# A minibinder against a SKP1-like protein

The target is a SKP1-like protein from flowering plants (Mesangiospermae), and the binder is a 71-residue helical minibinder. Every structure and every effect on binding described here comes from computation rather than experiment.

Target sequence: MAAAAAAGKDKMLMLVSCDKENFEVEESVARESRTILHMIEDGCTDNGIPIPNVNGKILAKVIEYCKKHVEARRGADGDGDAAEPTAATNKASEDELKTFDADFVKVDQGTLFDLILAANYLDIKGLLDLTCQTVADMIKGKTPEEIRKTFNIKNDFTPEEEEEVRRENQWAFE

Starting design: SRERRKKERILRRARRLVRRLKRRNGGGRPEQFKLARVFLVMMQRFIEKGNYEAFRDILRAFPEVAAELQQ

The binder's helix 2 lays L35, V38, V41, M42 and F46 along a largely nonpolar target surface that includes F113, I116, L117, C132, V135 and A136. Salt bridges flank this strip, from binder K34 to target D114 and from binder R45 and K49 to target D129. Helix 1 rests against target W171, while helix 3 runs past target I139, I147, R148 and the C-terminal region.

Each variant is made from, and compared with, the best design so far, called the parent.

## 1. F46I

Binder F46, on helix 2, rests against target C132 and A136. Isoleucine here is predicted to destabilize the complex severely and is not kept. It makes no lasting target contact, probably because the shorter, branched side chain lacks the ring's reach.

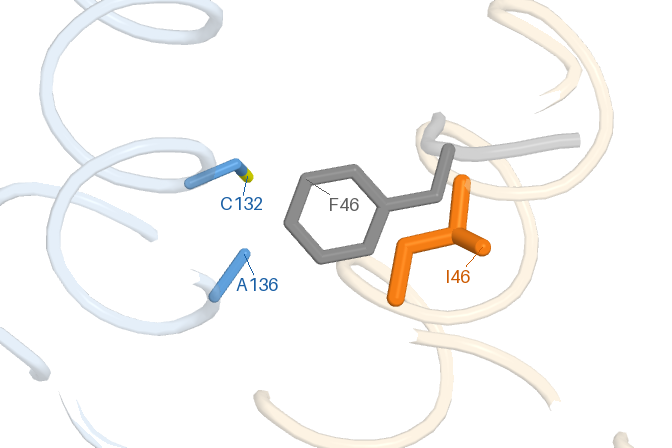
F46I beside target C132 and A136, with the old side chain gray, the new one orange and target residues blue. These views use one predicted model apiece and draw its polar contacts as dashes; the description keeps to bonds found in a majority of the models.

## 2. L17Q

On helix 1, binder L17 lies against target W171. Glutamine is expected to help, and this variant becomes the parent. Q17 has no steady partner in this model, so the contacts do not explain the gain.

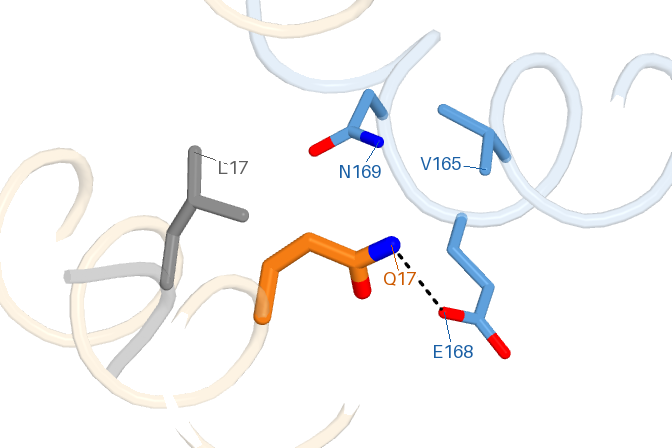
L17Q near target V165, E168 and N169, with the old binder overlaid on the new pose.

## 3. R24H

Further along helix 1, binder R24 has no regular contact with the target. The edit is expected to hurt, so arginine stays. Histidine finds no partner either; losing positive charge near an acidic target might matter, but no contact shows this.

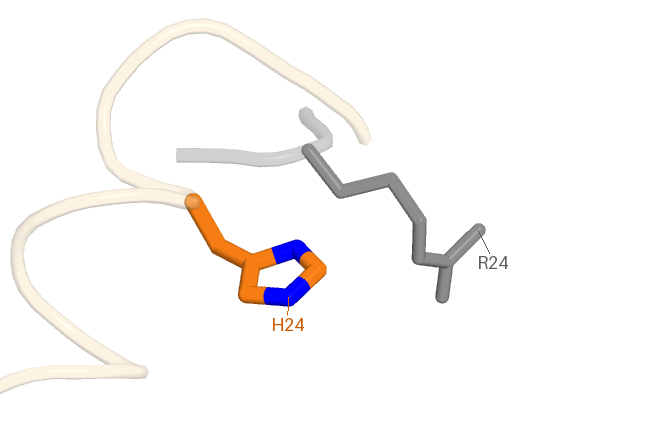
R24H, with the old binder overlaid on the new pose and no target residue near enough to draw.

## 4. F46R

This edit puts arginine in place of the binder ring that covers target C132 and A136. The prediction is a strongly destabilized complex, and the parent stands. The variant cannot be placed reliably on the target, plausibly because a charged group suits this nonpolar patch poorly.

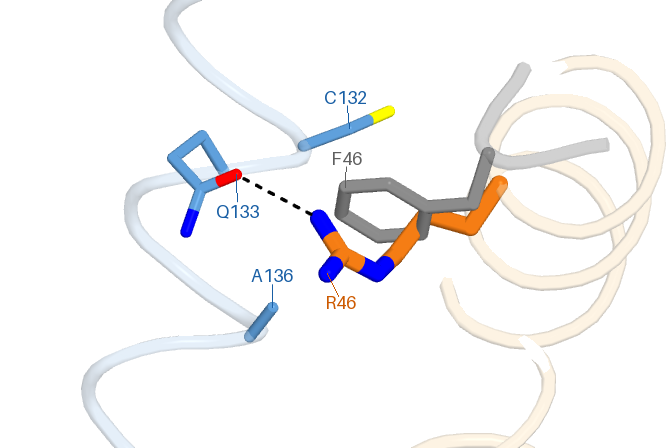
F46R with target C132, Q133 and A136.

## 5. I58W

Binder I58, on helix 3, leans on target I139. Tryptophan is expected to hurt badly and is dropped. No trustworthy binding arrangement emerges, which suggests there is too little room for the large indole.

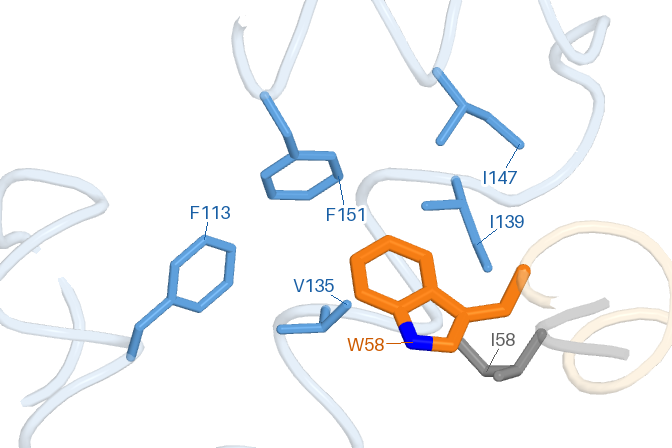
I58W among target F113, V135, I139, I147 and F151.

## 6. R60E

This edit reverses the charge of binder R60, which touches target P144 and F173 from helix 3. Predicted stability is about the same, and the parent is retained. Glutamate keeps P144, loses F173 and makes a backbone hydrogen bond with target R148, perhaps an even trade.

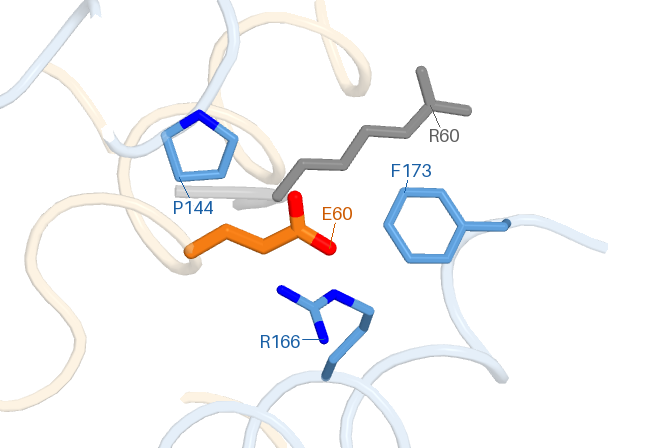
R60E with target P144, R166 and F173, the old binder superposed on the new pose.

## 7. R20K

Binder R20 sits on helix 1 without a consistent target partner. Lysine is predicted to destabilize the complex and is not carried forward. It preserves the charge and just grazes target E168, leaving no clear structural reason for the loss.

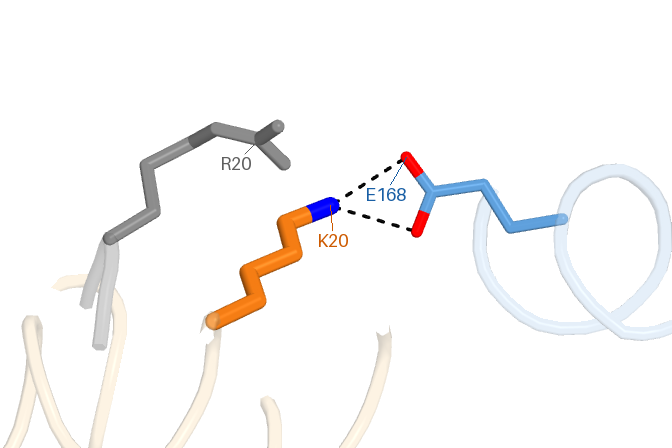
R20K near target E168, the old binder superposed on the new pose.

## 8. M42F

In the middle of helix 2, binder M42 nestles among target I116, C132 and V135. A large destabilization is predicted for phenylalanine, so methionine remains. The ring keeps C132 and V135 but loses I116. Although helix 3 gains some contacts, binder F46 no longer packs against target C132, nor binder K49 against target D129. The rigid ring probably disturbs the seating of its neighbors.

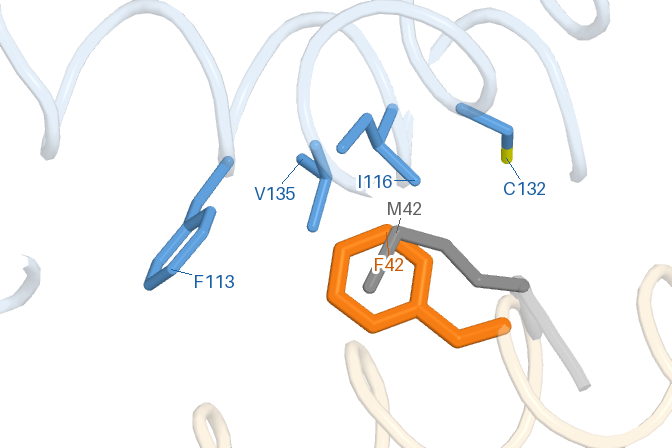
M42F among target F113, I116, C132 and V135.

## 9. I58T

Threonine now replaces binder I58, the helix 3 residue against target I139. The edit is predicted to stabilize the complex and joins L17Q in the parent. T58 only brushes I139, but binder M42 gains target A136 and binder E64 gains target P144. Together with the tryptophan result, this suggests that less bulk here lets the surrounding interface settle.

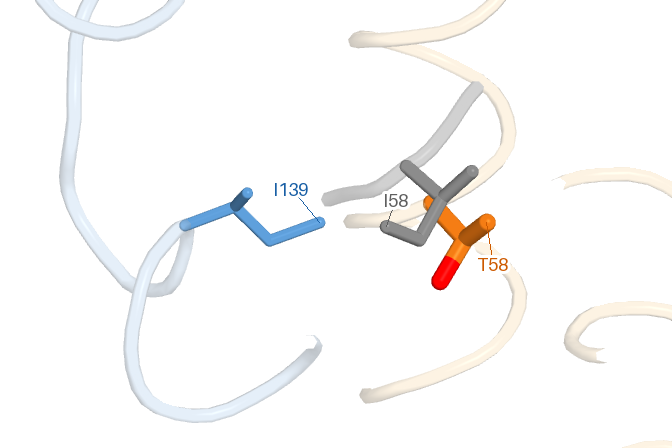
I58T beside target I139.

## 10. A67Y

Near the end of helix 3, binder A67 touches target F157. Tyrosine is expected to make little difference and is not adopted. It extends the packing to target V165, E168 and N169 and hydrogen-bonds to E168. Elsewhere, binder L35 gains target F151, while binder K34 loses target L117. More contacts need not mean better predicted binding.

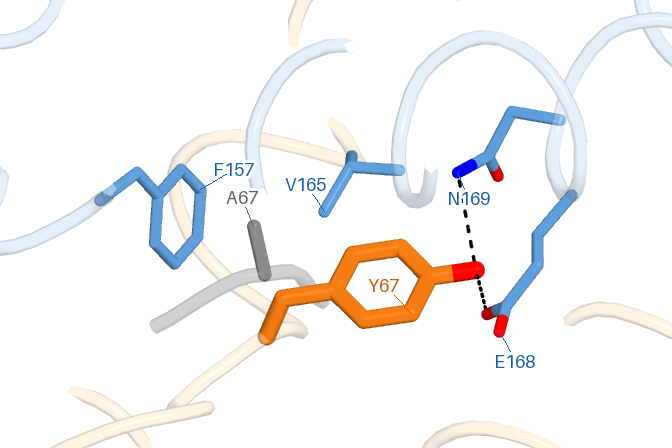
A67Y with target F157, V165, E168 and N169.

## 11. L59Y

Binder L59, on helix 3, scarcely reaches target A172. Tyrosine is expected to help, and the parent takes it on. The ring packs against A172, and binder L35 and E64 pick up target F151 and I147, respectively. Binder M42 lets go of target I116, as binder R60 does of target F173. The longer side chain may fill a gap, though the wider repacking could also contribute.

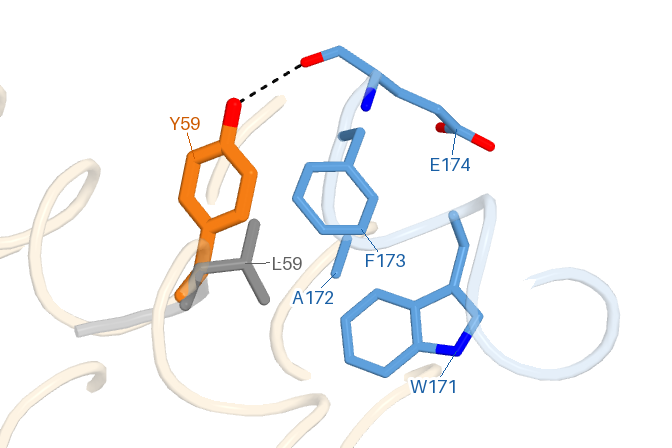
L59Y with target W171, A172, F173 and E174.

## 12. M42I

In this parent, binder M42 contacts target C132, V135 and A136. Isoleucine is predicted to destabilize the complex greatly and is set aside. It touches target I116 and V135, and the binder shifts. Its Q32 gains hydrogen bonds to the target backbone at N152 and K154, but its L35, F39 and E64 lose target F151, I139 and P144, respectively. With both a ring and a branched chain disfavored, the site seems to need methionine's flexible reach.

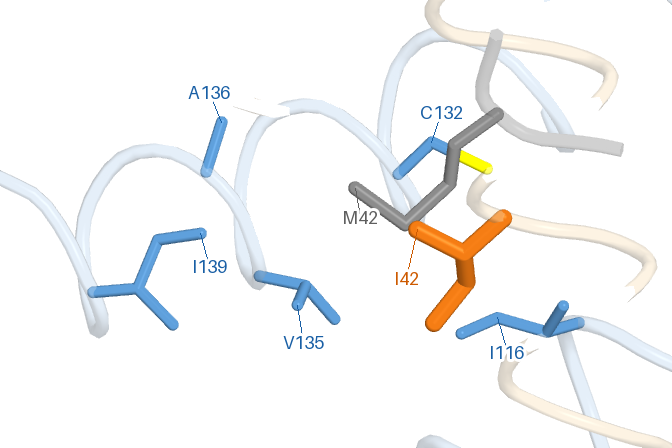
M42I among target I116, C132, V135, A136 and I139.

## 13. A66L

Binder A66, on helix 3, makes glancing contact with target N169. The edit leaves predicted stability essentially unchanged, so alanine stays. Leucine lies against target N169 and W171, where the extra bulk appears tolerated but unnecessary.

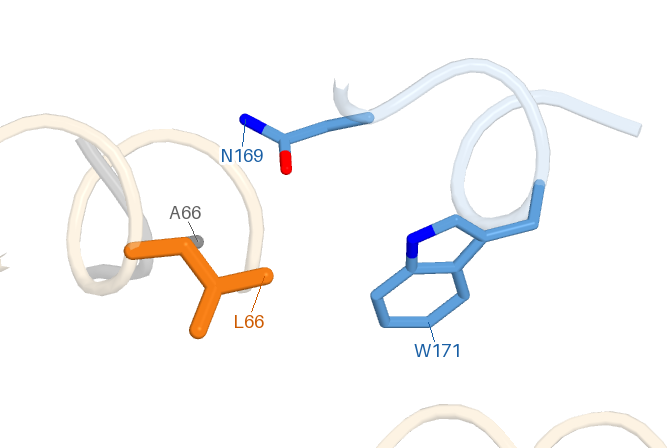
A66L beside target N169 and W171.

## 14. F62Y

Binder F62, on helix 3, sits against target W171 in the current parent. Adding a hydroxyl is expected to hurt substantially, and phenylalanine is kept. Tyrosine holds no steady target contact, although binder M42 regains target I116. The hydroxyl may be hard to accommodate without displacing the ring.

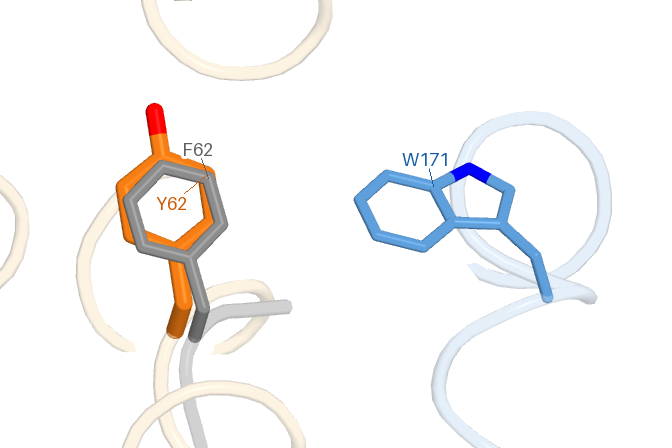
F62Y beside target W171.

## 15. Q70N

At the tip of helix 3, binder Q70 lightly touches target V165 and E168. Shortening it to asparagine is predicted to destabilize the complex, and the parent stands. Those light contacts disappear, as does the packing of binder E64 on target I147. The shorter amide may simply fall out of reach.

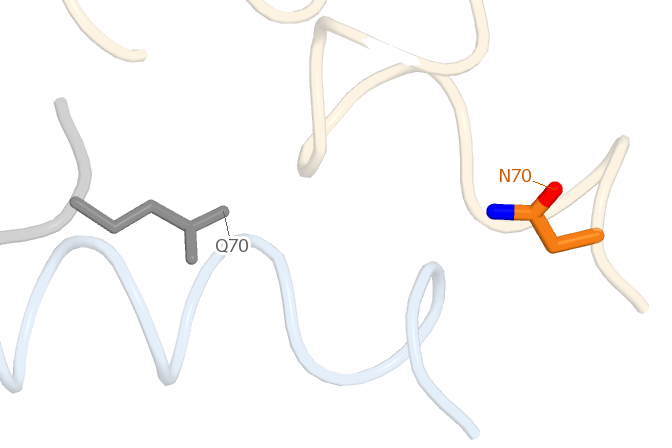
Q70N, with the old binder overlaid on the new pose and no target residue close enough to show.

## 16. V38Y

Binder V38, on helix 2, fits among target F113, I116 and L117. Tyrosine is expected to hurt a great deal and is rejected. It keeps F113 and L117 and hydrogen-bonds to target D114, but loses I116. The binder moves, gaining some contacts while its R37, F39 and E64 lose their packing on target L117, I139 and R148, respectively. The ring is probably too large for this site.

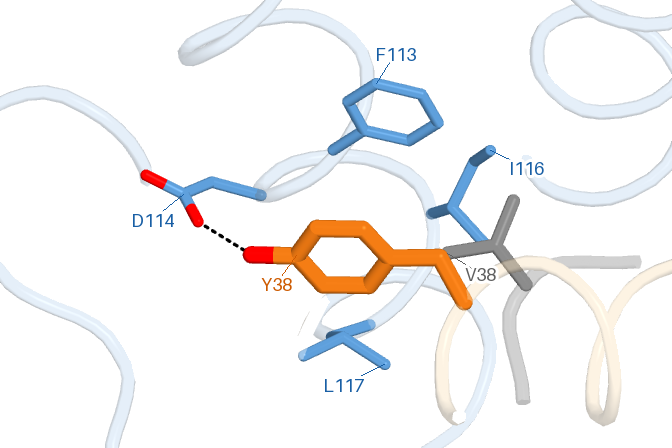
V38Y with target F113, D114, I116 and L117.

## The best design and what the target wants

The top-ranked design carries L17Q, I58T and L59Y, which together are predicted to stabilize the complex greatly relative to the start.

Final design: SRERRKKERILRRARRQVRRLKRRNGGGRPEQFKLARVFLVMMQRFIEKGNYEAFRDTYRAFPEVAAELQQ

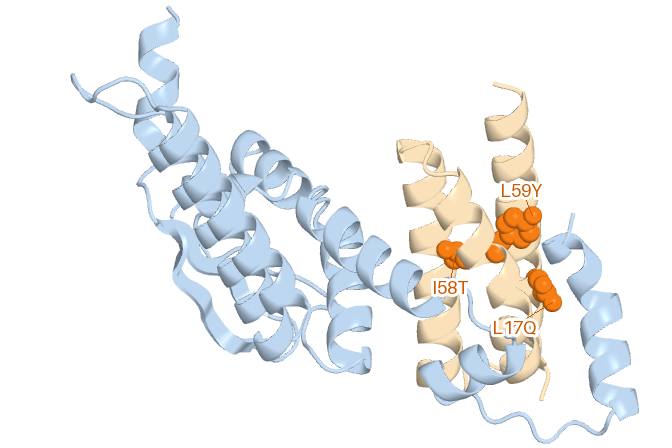
The whole final complex, with the target pale blue, the binder pale orange and side chains that differ from the start as orange spheres.

The predictions favor a closely fitted nonpolar face on binder helix 2. That means compact V38 against target F113, I116 and L117, flexible M42 against C132, V135 and A136, and aromatic F46 over C132 and A136. The flanking salt bridges to target D114 and D129 persist, though no edit tests them.

On helix 3, they favor small T58, Y59 against target A172, F62 against target W171, and glutamine over asparagine at 70. On helix 1, they prefer arginine at 20 and 24, along with Q17, which hydrogen-bonds to target N169 and W171 in the final model. Binder positions 60, 66 and 67 tolerate the edits tried without benefit.

The largest predicted losses mark what to avoid in the binder: bulky rings at 38 or 58, a ring or branched chain at 42, a shorter or charged residue at 46, and a hydroxyl on the ring at 62.